# Tuning a nanobody against an SRPBCC family protein

The surface this nanobody covers is mostly helical and rich in hydrophobic side chains, with a few strand and loop residues alongside. It belongs to an SRPBCC family protein from an Acidimicrobiaceae bacterium, and the sequence here may be a single domain of that protein.

Target: MPTLELVTAEFMDSASFRIETEVTVMAPIGACWELIADQASWLQWFDNMSSVDATPWLWTEPGQTRVVKVNGLKVHEEAISLIPEQEYAFAIRKWSLPIAKKAAEGIRLEDRTDGGSPRTTLTYIGAFEPTFVGKLAQKILTKQLTAAWGPALKNLGELAAANASE

Starting nanobody: EVQLAESGGGLVEPGGSLRLSCAASGRTFGIISMGWGRQAPGKQRELVATILDDGSTIYVDSVKGRFTISRDNAKNTVYLQMNSLKPEDTAVYYCNALRNLGYLNFESSWGQGTQVTVSS

This is the structural model for those sequences.
């Protein structure tokens, strides 16, 4: 399984191929963050993820790692930005897909509370430097990733709202 | 596995035209794009044109307005119409097919290539 070059958080904004999926959810930003930071919760709101193995289990700083399985694809990930209630981002370090030389993903949060009604805008970002094959597949990758990330953010928002009303 | 058979290459004068074709056979279920790359001597293979299963097309800037990709779905065949050919278009042209095997799981197949030479 090939190892990808480690990128920094700046790659999230500078990459030539970026995909964004944005959802506004009716939940407080703190509840959203608590779920994103909780490794086990990903199995509840990210439908296609079947396992998470993190070291350490709670990420507190960049450089910490996890291995996830998404639709049978094993992905080794390394934290690159952990800013509470703002940004949770990680680099892809190993996977079997020949589509990118560098890859990072993350979720950004923005508080949009209006008149006491809690609202959070969640943006799931994928940032890639594609291989030749990846360049050919850009439209298809955008479609597949958007189709997965949109529902995941909605599920996260629903779970966060439920947690907050207890 | 997908097998790809290219044809239509040759020698042509600057300003001339050629039409490449590529037929796919074998495991063609799940093909989501077909297209063309090219490789000149001593250079890296570059993307030329791609057509997706929804009919949308992608071209590298250097061929826009001169090359047209099209598909005959009944025959699993794609065509590259190359007009206004220039010496810098000289290369081996390779057909490519991309199969979707599932979420973020792709299989890329290449043909053996057909030579295009543009020479005065």
């Amino acid at each position: 399984m090939p190892t990808l070059e480690l990128v920094t958080a700046e790659f999230m904004d500078s990459a030539s191929f970026r995909i964004e999926t944005e959802v506004t959810v009716m939940a407080p930003i703190g509840a959203c963050w608590e779920l994103i930071a909780d490794q086990a919760s990903w199995l509840q709101w990210f439908d296609n993820m079947s396992s998470v193995d993190a070291t350490p289990w709670l990420w507190t700083e960049p450089g910490q790692t996890r291995v996830v399985k998404v639709n049978g694809l094993k992905v080794h990930e390394e934290a690159i930005s952990l800013i509470p209630e703002q940004e949770y981002a990680f680099a892809i370090r190993k996977w079997s897909l020949p589509i990118a030389k560098k890859a990072a993903e993350g979720i950004r949060l923005e508080d949009r509370t209006d008149g006491g009604s809690p609202r959070t805008t969640l943006t799931y970002i994928g940032a890639f430097e594609p291989t030749f094959v990846g360049k050919l597949a850009q439209k298809i990758l955008t479609k597949q990733l958007t189709a997965a990330w949109g529902p995941a953010l909605k599920n996260l928002g629903e779970l966060a709202a439920a947690n907050a009303s207890e | 596995e997908v097998q790809l058979a290219e044809s239509g290459g040759g020698l042509v004068e600057p300003g001339g035209s050629l039409r490449l074709s590529c037929a796919a056979s074998g495991r063609t279920f799940g093909i989501i794009s077909m297209g063309w790359g090219r490789q000149a001597p001593g250079k890296q293979r570059e993307l030329v044109a791609t057509i997706l299963d929804d009919g949308s097309t992608i071209y590298v800037d250097s061929v826009k307005g001169r090359f047209t990709i099209s598909r005959d779905n009944a025959k699993n065949t794609v065509y590259l119409q190359m007009n206004s050919l220039k010496p810098e278009d000289t290369a081996v042209y390779y057909c490519n097919a991309l199969r979707n095997l599932g979420y973020l799981n792709f299989e890329s197949s290449w043909g053996q290539g057909t030579q295009v030479t543009v020479s005065s």

Residues are numbered sequentially along each chain, without an antibody numbering scheme. At the start, the binder's CDR3 loop reaches the target around L141, Q144 and L145, while its framework, CDR1 and CDR2 lie against the stretch from F132 to I140.

Nothing here is measured: the structures are predicted, and each outcome reflects how a model rates that variant's interface. Every trial is made on the best design so far, called the parent, and compared with it.

1. What happens with Y103L in CDR3? The variant is less likely to bind, by the model. The binder's Y103 lies against the target's V70 and N71 on one side and Q144, L145 and A148 on the other. With leucine, the model cannot place the binder reliably, so the new contacts are unknown. A broad, flat ring may span these surfaces better than a shorter, branched side chain. The parent stays.

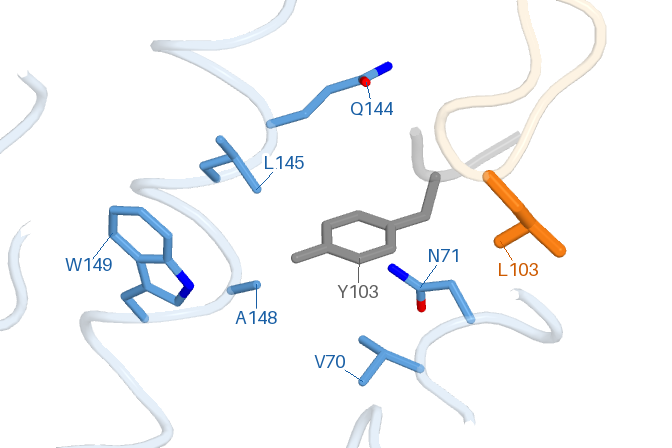
Y103L near the target's V70, N71, Q144, L145 and A148, with the old side chain gray, the new one orange and target residues blue. In every panel, a dashed line is a polar contact in that particular model; the text follows the consensus of the predictions, so the two can differ.

2. How does F106V, further along CDR3, fare? It is predicted to impair binding. In the parent, F106 rests on the target's I140, L141 and Q144, and the variant has no dependable pose to compare. Valine is hydrophobic too, but it is much smaller and probably cannot cover the same stretch of helix. The change is dropped.

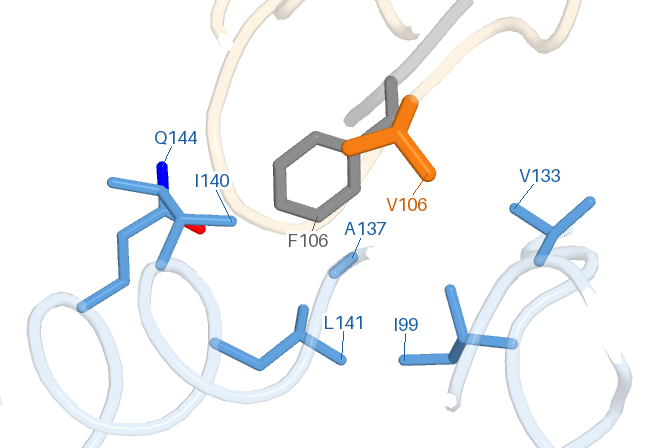
F106V with the target's A137, I140, L141 and Q144.

3. What about F106E at the same position? This variant is predicted to bind far more weakly. Again the model settles on no trustworthy arrangement. Glutamate removes the ring and would bring a negative charge up against the target's I140 and L141. Burying charge without a partner is costly, which may be why it does worse than valine. F106 remains.

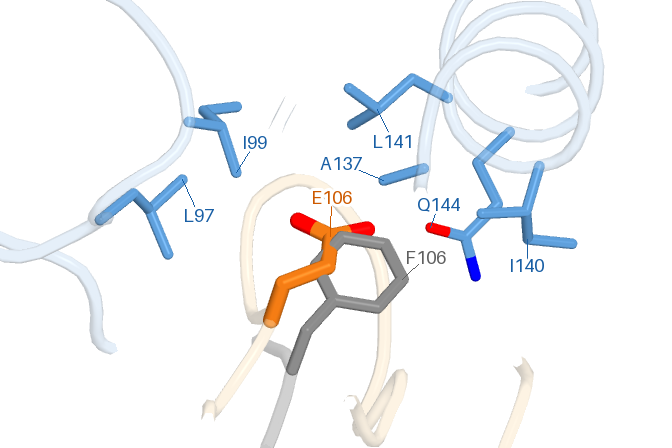
F106E with the target's L97, I140, L141 and Q144.

4. What do L98N and L104I do together in CDR3? The pair underperforms in silico. The binder's L98 touches the target's A137, whereas N98 touches V133. L104 nestles against the target's L73, L97 and L145, with a backbone hydrogen bond to Q144. Isoleucine keeps L97 and L145 and picks up L141, but loses L73 and that bond. Elsewhere, the binder's I32 gains the target's A137, and the binder's N100 loses its own bond to Q144. The lost bonds could explain the decline, though neither change can be blamed alone. Both are discarded.

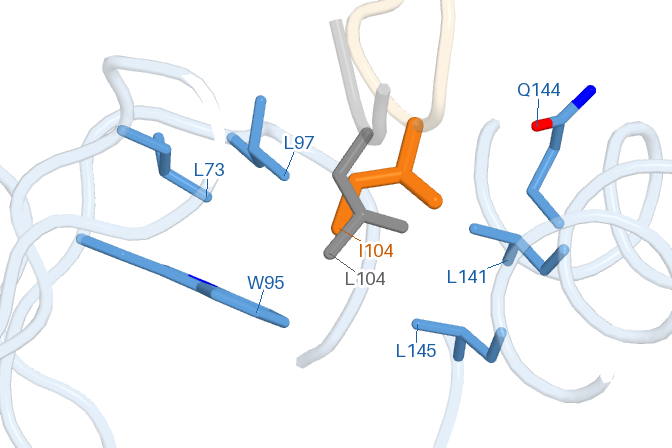
L104I among the target's L73, L97, L141, Q144 and L145.

5. And L104F on its own? The model computes it to be unfavorable. Leucine's fit against the target's L73, L97 and L145 gives way to a pose too uncertain to interpret. Phenylalanine preserves the hydrophobic character, so its larger, more rigid shape is the likelier problem. The parent is unchanged.

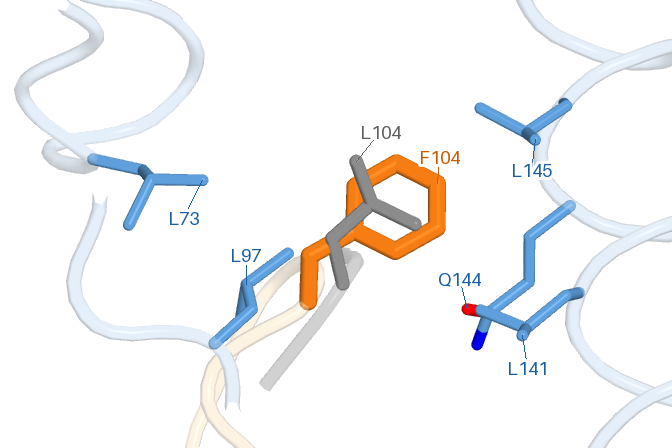
L104F with the target's L73, L97, Q144 and L145.

6. How does L104W compare with the parent? It is predicted to bind more weakly, and it too lacks a reliable pose. Tryptophan's double ring may crowd the target leucines that surround L104, or push the binder's backbone away from Q144. Leucine is retained.

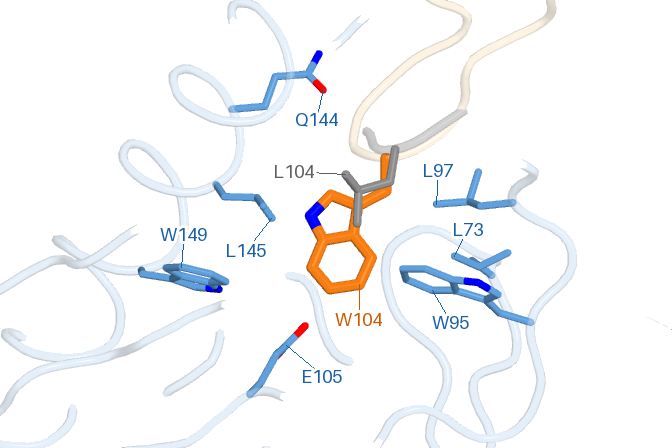
L104W with the target's L73, W95, L97, Q144 and L145.

7. What comes of pairing Y103H with L104N? By the model, this variant is much less likely to bind. The parent's two side chains together cover target residues including V70, L73, L97, L145 and A148, while the replacements cannot be positioned with confidence. Both bring polar groups to a largely oily surface, where they would probably give up water for little return. Their separate effects are unknown, and neither is kept.

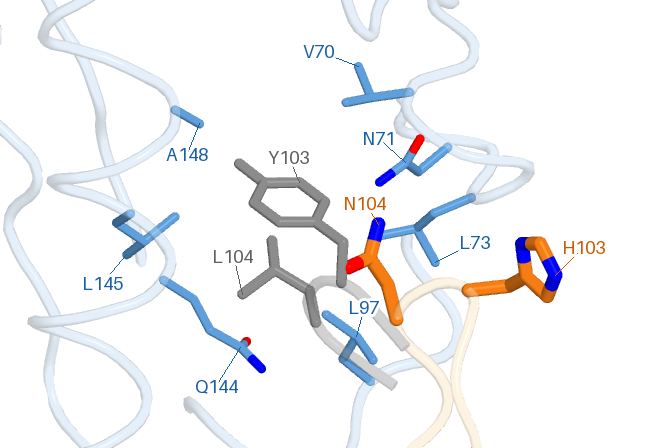
Y103H and L104N, laid onto the parent's pose, with the target's V70, N71, L73, L97, L145 and A148.

8. What is the effect of Y103F with S108M, both in CDR3? Together they are predicted to improve binding. Without tyrosine's hydroxyl, F103 still meets the target's N71, Q144, L145 and A148, though it slips away from V70. S108 has no consistent partner, but the longer, hydrophobic M108 reaches the target's V133 and L136. The binder's F106 also gains contact with the target's I99. Keeping a ring while covering more nonpolar surface is a plausible explanation, but the credit belongs to the pair. This variant becomes the parent.

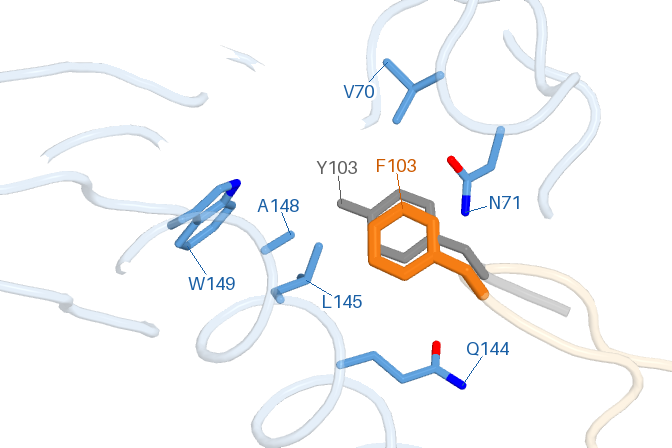
Y103F with the target's V70, N71, Q144, L145 and A148.

9. How does F103L play out on this parent? It underperforms badly in silico. The ring's contacts with the target's N71, Q144, L145 and A148 are replaced by an uncertain pose. As in trial 1, leucine falls short of an aromatic residue, which suggests that ring shape matters here beyond simple hydrophobicity. F103 stays.

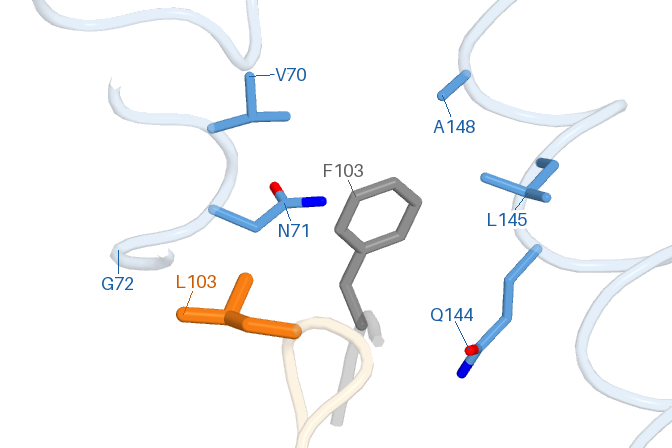
F103L with the target's N71, Q144, L145 and A148.

10. What happens when N100F and M108N are made together in CDR3? The combination is computed to be highly unfavorable. F100 leans on the target's I140 and Q144 but cannot make asparagine's hydrogen bond to Q144. The backbone bonds from the binder's G102 and L104 to that same glutamine disappear as well. Meanwhile, N108 keeps the target's V133 and loses L136. Undoing the bonds around Q144 looks costly, although the polar residue at 108 may contribute. Neither change is carried forward.

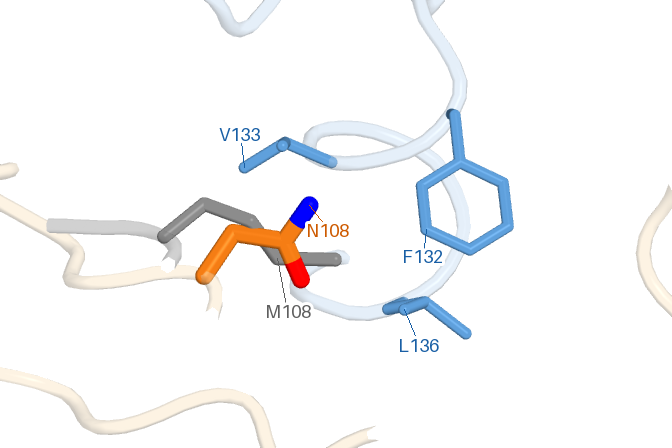
M108N with the target's F132, V133 and L136.

11. What does T50S do in CDR2? This variant is predicted to bind more tightly. The binder's T50 sits against the target's L136, whereas serine, a methyl group smaller, only grazes F132 and L136. The contacts do not explain the gain, though a smaller side chain might let the surfaces settle more comfortably. S50 joins the parent.

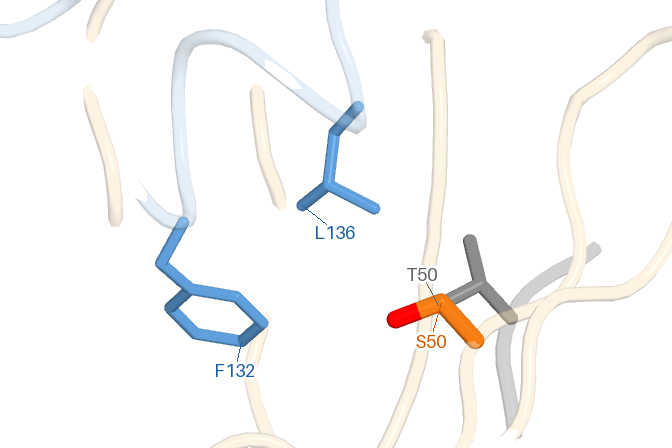
T50S beside the target's F132 and L136.

12. Back in CDR3, how does L98I fare? It is less likely to bind, according to the model. In this parent L98 contacts the target's V133 and L136, and isoleucine does the same, so the contacts offer no explanation. Branching closer to the backbone may suit this spot less well. L98 is kept.

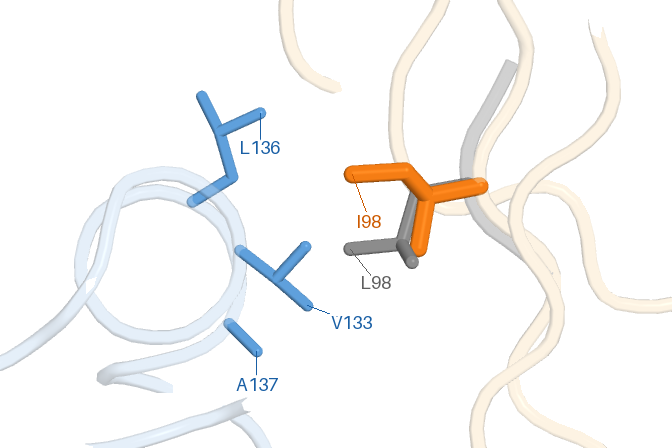
L98I with the target's V133, L136 and A137.

13. What follows from L104T? It is predicted to impair binding severely. Threonine keeps the contact with the target's L97 and the backbone bond to Q144, but trades L145 for L141. The binder's G102 also loses its backbone bond to Q144. A short, partly polar side chain probably fills this hydrophobic site poorly and unsettles the neighboring loop. The parent stands.

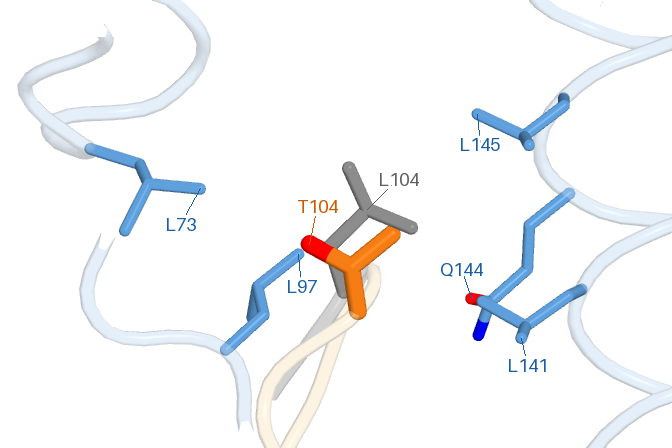
L104T with the target's L73, L97, L141, Q144 and L145.

14. What about I58V in CDR2? It outperforms the parent in silico. I58 only brushes the target's K135 and L136, yet the smaller valine sits against both, and against F132. The binder's I32, S33 and S50 gain contact with the target's I140, L136 and F132 respectively, while F106 loses the target's I99. Trimming the side chain seems to let this face of the nanobody sit closer to the helix. V58 is carried forward.

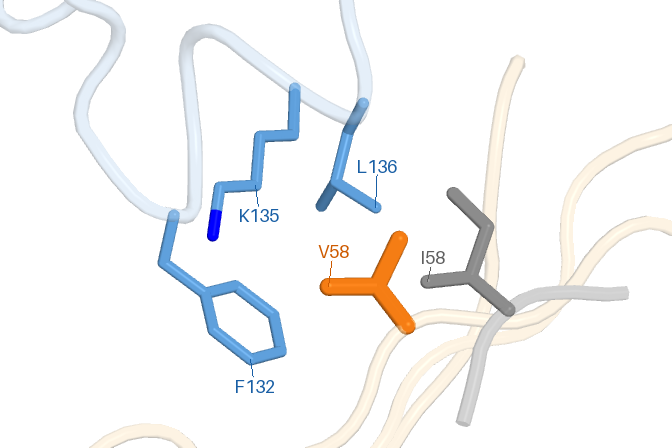
I58V with the target's F132, K135 and L136.

15. What does N105D do in CDR3? Predicted binding is essentially unchanged. Neither asparagine nor aspartate has a steady contact with the target, so the added charge probably has little to attract or repel. The parent keeps N105.

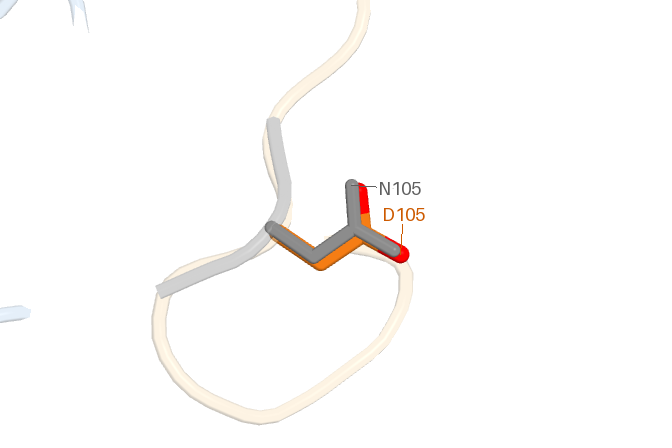
N105D, with no target residue close enough to be drawn.

The best design overall comes from trial 14 and carries T50S, I58V, Y103F and S108M. It is predicted to bind far more tightly than the starting nanobody, and the model is confident in its interface.

Final nanobody: EVQLAESGGGLVEPGGSLRLSCAASGRTFGIISMGWGRQAPGKQRELVASILDDGSTVYVDSVKGRFTISRDNAKNTVYLQMNSLKPEDTAVYYCNALRNLGFLNFEMSWGQGTQVTVSS

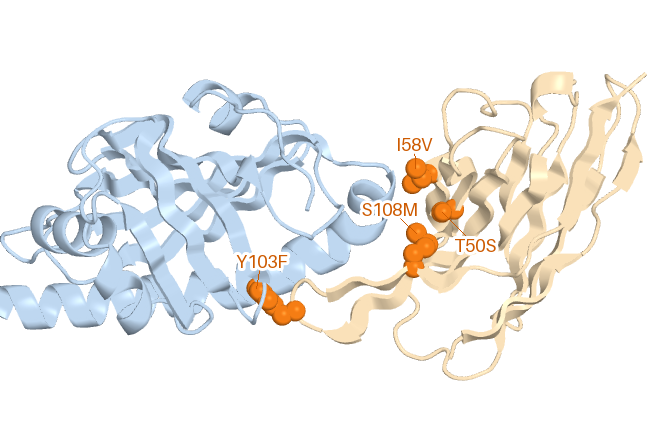
The final complex, with the target pale blue, the binder pale orange and side chains that differ from the start as orange spheres.

So what does this target want from a binder? The predictions favor a hydrophobic CDR3 with particular shapes. Position 103 does best with a phenylalanine or tyrosine ring, which in the final design spans the target's V70, N71, Q144 and A148. Position 104 favors leucine, set against the target's L73, L97 and L145. Position 106 favors phenylalanine, which ends up over the target's L97, A137, I140 and L141. Within this oily patch, the better designs preserve hydrogen bonds to the target's Q144 from the binder's N100 side chain and the backbone of G102 and L104.

Around the target's F132 and L136, the model prefers small CDR2 residues, serine at 50 and valine at 58, along with leucine at 98 in CDR3. The binder's I32, S33, L47 and L52 add contacts along the helix, and its D54 forms a salt bridge with the target's K139, though none of these is varied here. The case for M108 is less certain, since it is never changed alone and is not among the final design's steady contacts.

The predictions argue against removing the rings at 103 and 106, enlarging or shrinking the leucine at 104, and swapping leucine for isoleucine at 98. They are least favorable when the ring at 103 becomes leucine in the improved design, when polar or charged side chains enter the hydrophobic core, or when the bonding around the target's Q144 comes apart.